The target was a bacterial PepSY domain-containing protein, and the binder was an antibody Fv made of a heavy chain (HC) and a light chain (LC). The site posed a mixed chemical problem. Its strands carried acidic residues (Glu57, Glu68, Glu70) close to Tyr79 and Ile77, while Arg58, Asp60 and Lys61 lay near the exposed ring of Trp66, and His78 and His80 added further polar surface. A binder therefore had to cover greasy and aromatic patches without leaving charges badly matched. All structures here were predicted, and designs were judged better or worse from computed scores of their interfaces, not from measurements. Residues are numbered sequentially along each chain, not by an antibody scheme.

Target sequence: MPDRTTLCVGDRIRLLAVPACDLAQREREIAAGNVNPNATATVIERIIANDPIVTIERVDKFGAAWFEVEFAEADGIHYHSLTILDDESWERLDP

Starting binder, the first reference: VH: QVQLQESGPGLVAPSQSLSITCTVSGFSLSEARMNWVRQPPGKGLEWLGMIWRKGDPGYNSALKSRLSISKDNSKSQVFLKMNSLHTDDTARYYCARLQSYALNYWGQGTTVTVSS VL: DIVLTQSPASLSASVGETVTITCRASGNLDNKVAWYQQKQGKSPQLLVYYADELGDGVPSRFSGSGSGTQYSLKINSLQPDDFGSYYCQHSDSNKITFGGGTKLEIK

Here is the predicted structure of the unmutated complex.
């Protein structure tokens, strides 16, 4: 299981899948009638489909690594900031 | 160290324009998302807009017609221009850096007074 | 556009007390909520981001919580230096909204 606590700013990773917790969260939102076009699962699916390689941009004081993406949308630029989980949804790229 | 510093005109007449420069250091401006926020005396914070990494701006819809945000990555500067000033535009103007859905670095702000 | 309603608008409390400030939203914020402290004459400073993550150097007596449309900032064991104004903030993918603020005064 990949360990996010070894990630540093500038590290590159490949997103492999949507984390199970994010899939479950989207399903709960849909079941409750709260469709969110920017659900984390949906954003991750879009990243994987377009360019699954992202760069770690911040590590917070609790060790969570963050990356950010910008997408062009019909109404302008949108950004998303996401954190990495300790699961098999990603892999570190070799230097 | 990360630093943000605003420089503006101080006093401006109504109907004129203001221009404020935010000079940054300690990070690459080309990798940052920068924001402008103002605060009228004794009042709350109002987001004005932002500029994306690639240089596209985004604006508060209520002020969009009067605002222009741009940057020069090579000079580490972000620019705010606001046209058609009213006395209601008197405020302290801040630049701030966005990371992880929060404004984690703020400048000291510069006060702009709109008065005849 | 998301509307944030912050309550109370002002609050008096004594040193040593615990206070809670609430931020309610017109729609789901998906935990993309931050809290700021602003002391008189100073720039705002980040306290909490992503609903419950402490900013760098922020004392653990500050804590954030919430989900969906309601979020709170809790300040345990108030210190003299904690008096000032507090703001909640939401950032979606392309805009930022602030709450109206809460002024915390010494009783």
């Amino acid at each position: 299981m990949p360990d996010r606590t070894t990630l540093c700013v500038g590290d590159r990773i490949r997103l492999l899948a949507v984390p199970a917790c994010d899939l479950a969260q989207r399903e709960r939102e849909i079941a409750a009638g709260n469709v969110n076009p920017n659900a984390t699962a949906t954003v991750i699916e879009r990243i994987i489909a377009n360019d699954p390689i992202v760069t770690i941009e911040r590590v917070d004081k609790f060790g969570a690594a963050w990356f950010e993406v910008e997408f062009a949308e019909a109404d302008g630029i949108h950004y998303h900031s996401l954190t990495i989980l300790d699961d098999e949804s990603w892999e570190r790229l070799d230097p | 160290q990360v630093q943000l510093q605003e420089s503006g005109p101080g006093l401006v007449a109504p109907s004129q324009s203001l221009s404020i420069t935010c000079t940054v250091s300690g990070f690459s401006l080309s990798e940052a998302r920068m924001n402008w926020v103002r605060q009228p005396p004794g009042k709350g914070l109002e987001w004005l807009g932002m500029i994306w990494r690639k240089g596209d701006p985004g604006y508060n819809s209520a002020l969009k017609s009067r605002l222009s945000i741009s940057k020069d990555n090579s000079k580490s500067q972000v620019f705010l221009k606001m046209n058609s000033l009213h006395t209601d535009d008197t405020a302290r103007y801040y630049c701030a850096r966005l990371q992880s859905y929060a404004l984690n670095y703020w400048g000291q702000g510069t006060t702009v007074t709109v008065s005849s | 556009d998301i509307v944030l309603t912050q309550s109370p608008a002002s609050l008096s409390a004594s040193v040593g007390e615990t206070v809670t400030i609430t931020c309610r939203a017109s729609g789901n914020l998906d935990n993309k909520v931050a809290w700021y402290q602003q002391k008189q004459g100073k720039s705002p400073q980040l306290l909490v981001y992503y609903a419950d993550e402490l900013g760098d150097g922020v004392p653990s007596r500050f804590s954030g919580s919430g989900s969906g449309t309601q979020y709170s900032l809790k300040i345990n064991s108030l210190q003299p230096d904690d008096f000032g104004s507090y703001y909640c903030q939401h950032s979606d993918s392309n805009k930022i909204t602030f709450g109206g603020g809460t002024k915390l005064e010494i009783k």

**Design 1: LC Glu53Tyr**

The first design carried one change, LC Glu53Tyr, in CDR-L2. With Glu53Tyr, the binder was predicted to bind the target more avidly, and the variant became the reference. LC Glu53 had sat near target Asp60, acid beside acid. LC Tyr53 instead lay against target Ala64 and Trp66. Elsewhere, HC Arg33 gained a salt bridge with target Glu57, while LC Asn94 lost its hydrogen bond to target His78. Removing the unfavorable pairing of two negative charges probably contributed to the gain.

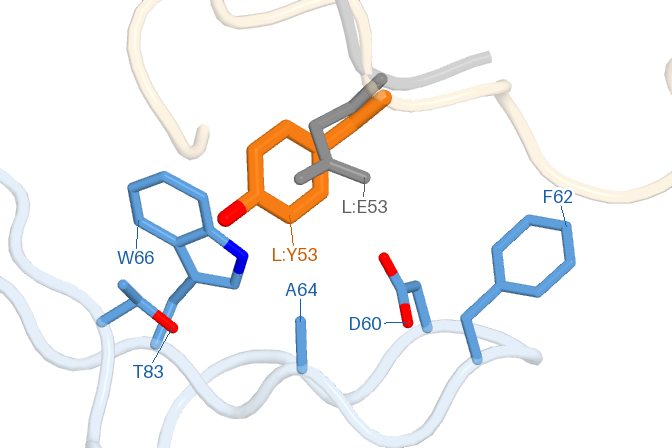
LC Glu53Tyr beside target Asp60, Phe62, Ala64, Trp66 and Thr83, with the old side chain in gray, the new one in orange and the target residues in blue. Only one of the repeated predictions is pictured each time, with dashes for its possible hydrogen bonds; the description keeps to bonds found in a majority of the models.

**Design 2: HC Glu31Tyr and HC Leu98Ser**

Two heavy-chain changes were made together: Glu31Tyr in CDR-H1 and Leu98Ser in CDR-H3. Once both were adopted, the binder was predicted to bind the target as before, so the reference stayed in place. HC Glu31 had only grazed target Glu57, and HC Tyr31 made no lasting contact. HC Leu98 had rested on target Tyr79, a contact that the small, polar HC Ser98 gave up. HC Arg33 also lost its salt bridges with target Glu57 and Glu70. The contacts do not explain why these losses carried no predicted cost.

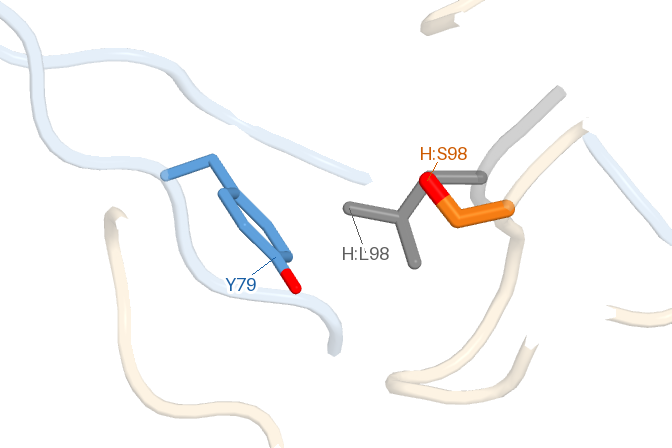
HC Leu98Ser beside target Tyr79.

**Design 3: HC Arg33Phe and LC Asn94Thr**

This design paired HC Arg33Phe, in CDR-H1, with LC Asn94Thr, in CDR-L3. According to the prediction, the pair made the binder better at holding the target, and both changes were carried forward. HC Arg33 had formed salt bridges with target Glu57, Glu68 and Glu70. HC Phe33 gave these up but lay across Glu68, Glu70 and Tyr79. LC residue 94 touched target His78 before and after. HC Arg97 now formed a salt bridge with target Glu57, which may have made up for some of the lost charge pairing. The aromatic ring of HC Phe33 plausibly suited the surface around Tyr79, although the two changes were not tested apart.

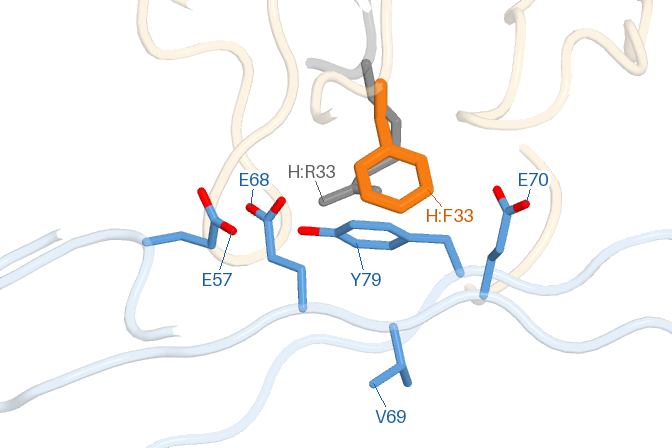
HC Arg33Phe beside target Glu57, Glu68, Val69, Glu70 and Tyr79.

**Design 4: HC Phe33Lys and LC Tyr50Leu**

The next pair was HC Phe33Lys and LC Tyr50Leu, the latter in CDR-L2. In silico, the variant's affinity declined sharply relative to the reference, which was retained. In the reference, HC Phe33 covered target Glu68, Glu70 and Tyr79, and LC Tyr50 lay against Trp66. The variant's binding arrangement could not be predicted reliably, so its new contacts cannot be read. Both changes removed an aromatic ring from the interface, which may be why the design fared so badly. If so, the positive charge of HC Lys33 near the glutamates was not enough to compensate. The share of each change remains unknown.

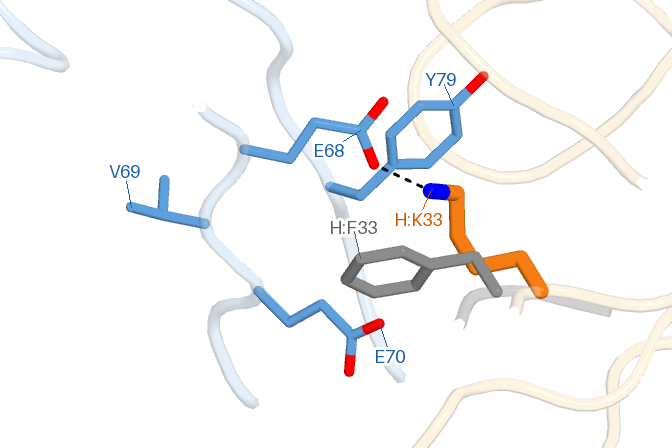
HC Phe33Lys beside target Glu68, Val69, Glu70 and Tyr79.

**Design 5: HC Trp52Phe and HC Gln99Leu**

Here HC Trp52Phe, in CDR-H2, was combined with HC Gln99Leu, in CDR-H3. Carrying both, the binder formed a predicted interaction with the target stronger than that of the reference, and it became the new reference. HC Trp52 had touched target Glu70 and Ile77; the smaller HC Phe52 reached His78 and Tyr79 as well. HC Gln99 lost its side-chain hydrogen bond to the backbone of Glu57, and HC Leu99 made only light contacts with Glu57, Arg58, Glu68 and Tyr79. The broader aromatic contact of HC Phe52 is a reasonable explanation, but the pair shares the credit.

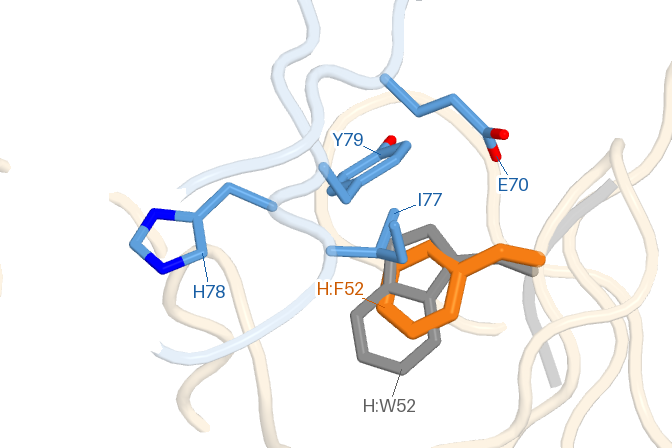
HC Trp52Phe beside target Glu70, Ile77, His78 and Tyr79.

**Design 6: HC Arg53Gln and LC Leu54Phe**

HC Arg53Gln, in CDR-H2, was tried with LC Leu54Phe, in CDR-L2. With both made, the binder was expected to bind the target equally well, and the reference did not change. HC Arg53 had formed a salt bridge with target Glu57 and a side-chain hydrogen bond to the backbone of Glu68. HC Gln53 lost both but kept its own backbone hydrogen bond to Glu70 and its contact with that residue. LC Phe54 now lay against target Phe62, where LC Leu54 had merely brushed Lys61. The retained contacts and the new aromatic one may have offset the lost charge pairing.

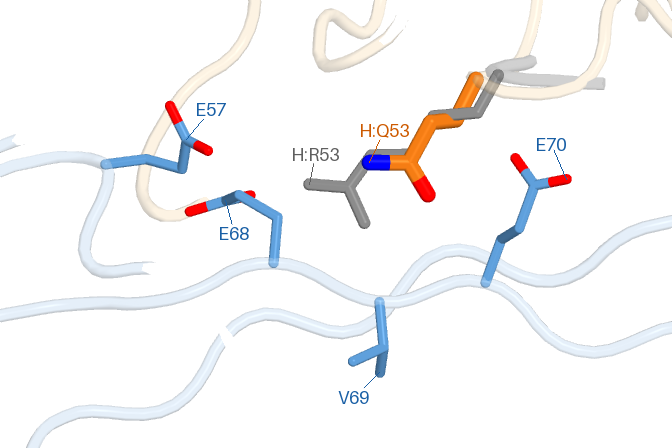
HC Arg53Gln beside target Glu57, Glu68, Val69 and Glu70.

**Design 7: HC Phe33Asp**

HC Phe33Asp was made alone. With it, the binder was predicted to bind the target far less avidly, so HC Phe33 was kept. HC Phe33 had covered target Glu68, Glu70 and Tyr79. No trustworthy arrangement was predicted for the aspartate variant, so its actual contacts are unknown. The likely reason is that the change put a negative charge where the target is already acidic and removed the ring as well. Because nothing else was altered, the predicted loss belongs to this change.

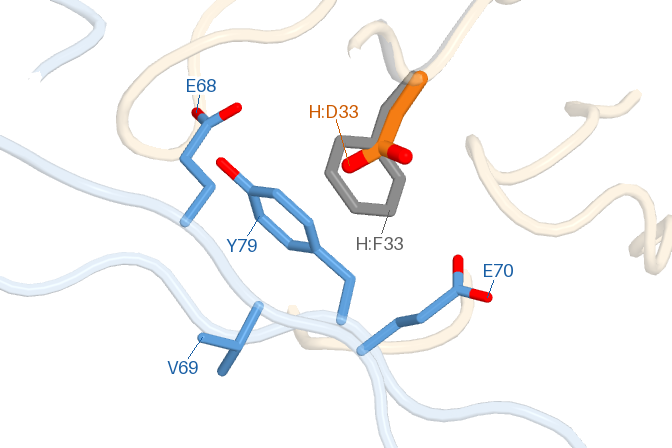
HC Phe33Asp, laid onto the earlier design's pose, beside target Glu68, Val69, Glu70 and Tyr79.

**Design 8: HC Leu99Gln and LC Asn31Asp**

HC Leu99Gln was combined with LC Asn31Asp, in CDR-L1. Once the pair was adopted, the binder was predicted to bind the target as before, and the reference stood. HC Gln99 regained a side-chain hydrogen bond to the backbone of target Glu57 in place of the light contacts of HC Leu99. LC residue 31 had no lasting contact in either form. HC Arg53 gained a salt bridge with target Glu68, while HC Ser100 lost a backbone hydrogen bond to Ser81. Polar and nonpolar side chains at HC 99 thus seemed interchangeable here, perhaps because each made only modest contact.

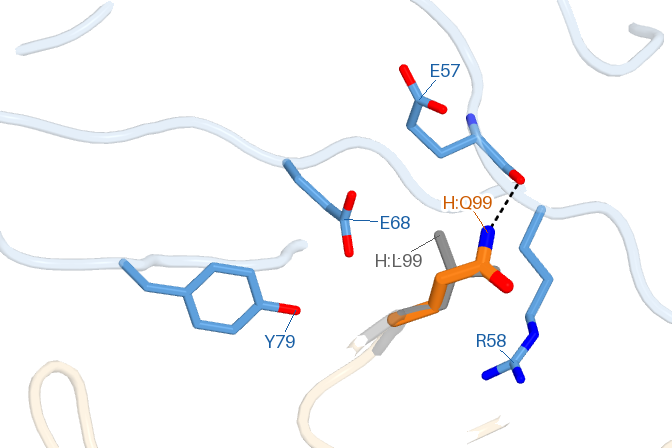
HC Leu99Gln beside target Glu57, Arg58, Glu68 and Tyr79.

**Design 9: HC Phe52Ile and HC Arg53Lys**

Two neighboring CDR-H2 residues were changed: HC Phe52Ile and HC Arg53Lys. According to the prediction, the pair made the binder much worse at holding the target, and neither change was kept. HC Ile52 still touched target Glu70 and Ile77 but lost His78 and Tyr79. HC Lys53 preserved every listed contact of HC Arg53, including the salt bridge with Glu57. The loss of the aromatic ring at HC 52 is therefore the likelier cause, though the changes were not separated, and the contacts alone do not account for so large a fall.

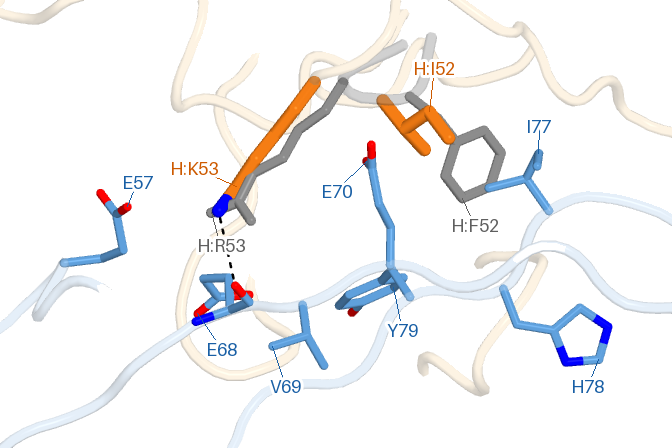
HC Arg53Lys and HC Phe52Ile beside target Glu57, Glu68, Val69, Glu70, Ile77, His78 and Tyr79.

**Design 10: HC Phe33Tyr and LC Tyr53Glu**

HC Phe33Tyr was joined with LC Tyr53Glu, which restored the starting residue at that light-chain position. In silico, the variant's affinity was on par with the reference, which remained unchanged. HC Tyr33 kept the contacts with target Glu68, Glu70 and Tyr79 and added a hydrogen bond to Glu70. LC Glu53 gave up the contact with Trp66 and again sat near the like-charged Asp60. A gain at one position may have hidden a cost at the other, but the paired test cannot show this.

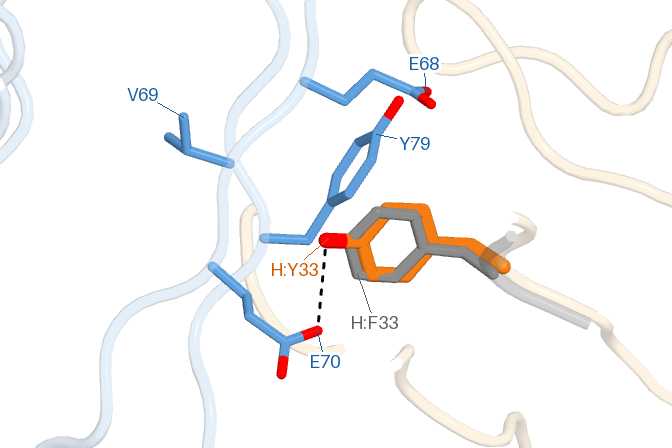
HC Phe33Tyr beside target Glu68, Val69, Glu70 and Tyr79.

**Design 11: LC Tyr53Asn**

LC Tyr53Asn was tested alone. Carrying it, the binder formed a predicted interaction with the target that matched that of the reference, so LC Tyr53 was retained. LC Asn53 lost the contact with target Trp66 and only skimmed Asp60. LC Leu54 moved against Lys61, and HC Ser100 lost a backbone hydrogen bond to Ser81. Being uncharged, asparagine brought no like-charge clash with Asp60, which may be why losing the ring was tolerated.

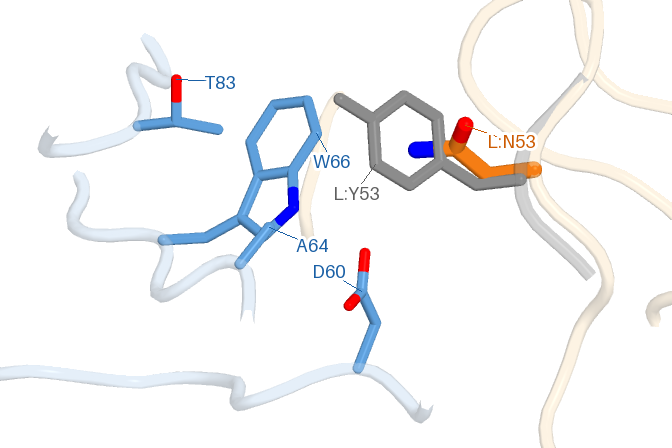
LC Tyr53Asn beside target Asp60, Ala64, Trp66 and Thr83.

**Design 12: HC Asp56Ser and HC Leu98Phe**

HC Asp56Ser, in CDR-H2, accompanied HC Leu98Phe, in CDR-H3. With both made, the binder was expected to bind the target equally well, and the reference was kept. Residue 56 touched target Ile77 in either form, and residue 98 still lay against Tyr79. HC Arg53 gained a salt bridge with Glu68, but HC Ser100 lost backbone hydrogen bonds to Glu68 and Ser81. The preserved contacts at both changed positions are consistent with the even outcome.

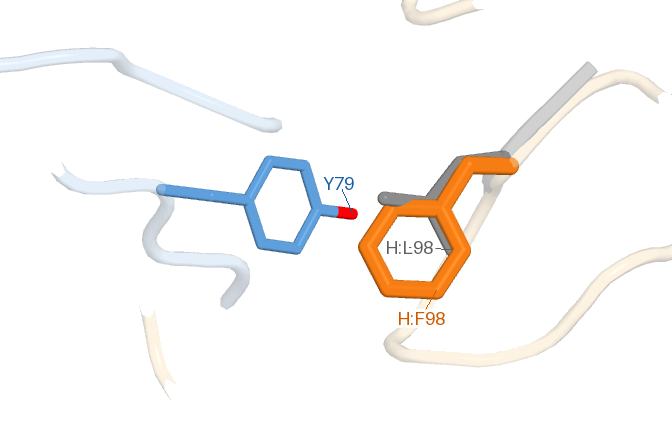
HC Leu98Phe beside target Tyr79.

**Design 13: LC Ser93Arg**

LC Ser93Arg, in CDR-L3, was a single change. With it, the binder was predicted to bind the target just as before, and LC Ser93 stayed. LC Arg93 spread over target Asn38, His78 and His80 and formed a hydrogen bond to His78. It kept the backbone-to-backbone hydrogen bond with Tyr79 but lost the one from its side chain to that residue's backbone. More contact brought no predicted benefit, possibly because a positive charge had no acidic partner among these residues.

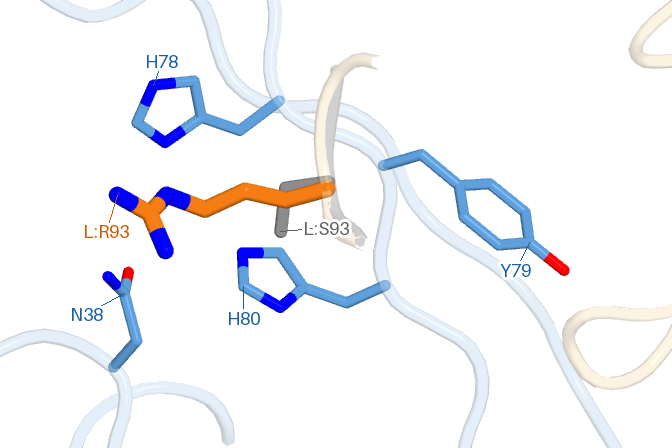
LC Ser93Arg beside target Asn38, His78, Tyr79 and His80.

**Design 14: LC Asp92Leu**

LC Asp92Leu, also in CDR-L3, was made alone. Once it was adopted, the binder was predicted to bind the target as before, leaving the reference unchanged. LC Asp92 had only brushed target Tyr79, and LC Leu92 made no lasting contact. A residue so peripheral probably had little to lose or gain.

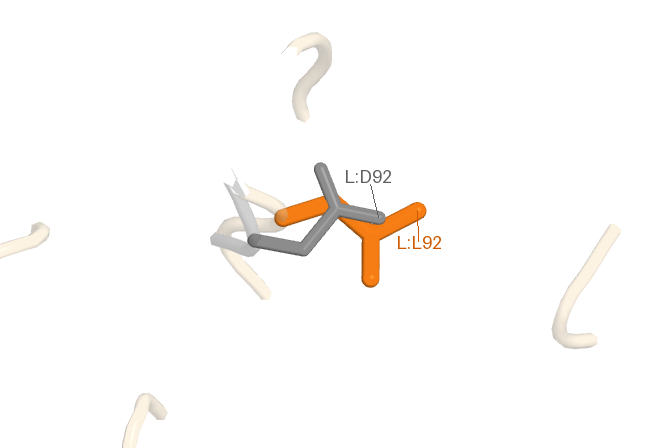
LC Asp92Leu, with no target residue close enough to be drawn.

**Design 15: HC Glu31Phe and LC Leu54Trp**

The last pair was HC Glu31Phe and LC Leu54Trp. According to the prediction, it made the binder no better or worse at holding the target, and the reference again stood. HC Glu31 had been near the like-charged target Glu57, which HC Phe31 only grazed. LC Trp54 lay against Phe62, where LC Leu54 had lightly touched Lys61. Both positions appeared to sit at the margin of the interface, which may explain their tolerance.

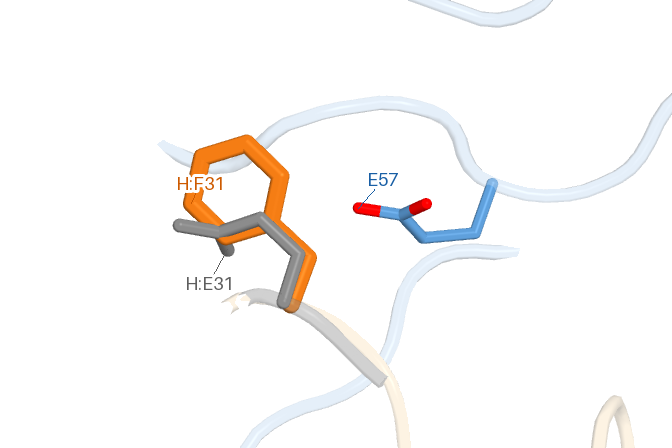
HC Glu31Phe beside target Glu57.

**The final design and what the site favored**

The best design overall was the one reached at Design 5. It combined LC Glu53Tyr, HC Arg33Phe, LC Asn94Thr, HC Trp52Phe and HC Gln99Leu, and its predicted binding was far better than that of the starting antibody.

Final binder: VH: QVQLQESGPGLVAPSQSLSITCTVSGFSLSEAFMNWVRQPPGKGLEWLGMIFRKGDPGYNSALKSRLSISKDNSKSQVFLKMNSLHTDDTARYYCARLLSYALNYWGQGTTVTVSS VL: DIVLTQSPASLSASVGETVTITCRASGNLDNKVAWYQQKQGKSPQLLVYYADYLGDGVPSRFSGSGSGTQYSLKINSLQPDDFGSYYCQHSDSTKITFGGGTKLEIK

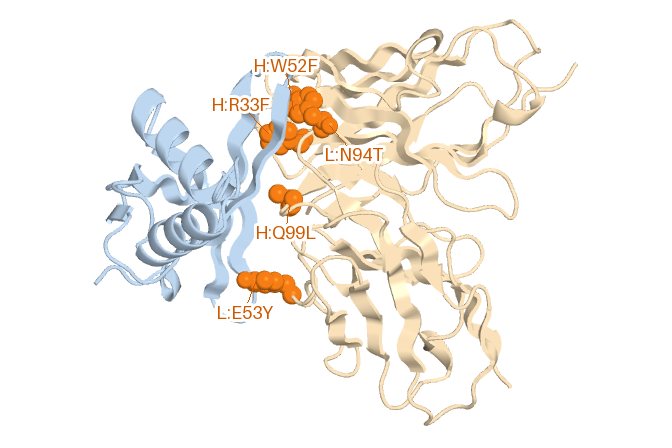
The whole final complex, with the target in pale blue, the binder in pale orange and the side chains that differ from the start shown as orange spheres.

The predictions favored a heavy-chain aromatic core set against target Tyr79 and its neighbors. At HC 33 they favored an uncharged aromatic: phenylalanine arrived with a gain, and tyrosine held level, each alongside a second change. Aspartate there should be avoided, since it did great predicted harm on its own; lysine is suspect, but was tried only with LC Tyr50Leu. At HC 52 the predictions favored phenylalanine, which spanned Glu70, Ile77, His78 and Tyr79. Isoleucine is best avoided, with the caution that it was tested only beside HC Arg53Lys.

Around this core, HC Arg53 and HC Arg97 paired with target Glu57, yet glutamine at HC 53 was tolerated in a paired test, so that salt bridge did not appear indispensable. At LC 53, replacing the original glutamate near Asp60 was favored at first, but asparagine later matched tyrosine, and even glutamate held level beside HC Phe33Tyr. The ring against Trp66 was thus helpful at most. HC 98 accepted leucine or phenylalanine against Tyr79, and serine brought no predicted loss in an earlier paired test. HC 31 and 99 and LC 54, 92 and 93 also tolerated the changes tried, some only in pairs. For this target, the predictions favored well-placed aromatic rings at HC 33 and HC 52 over simply adding charge or contacts at the edges.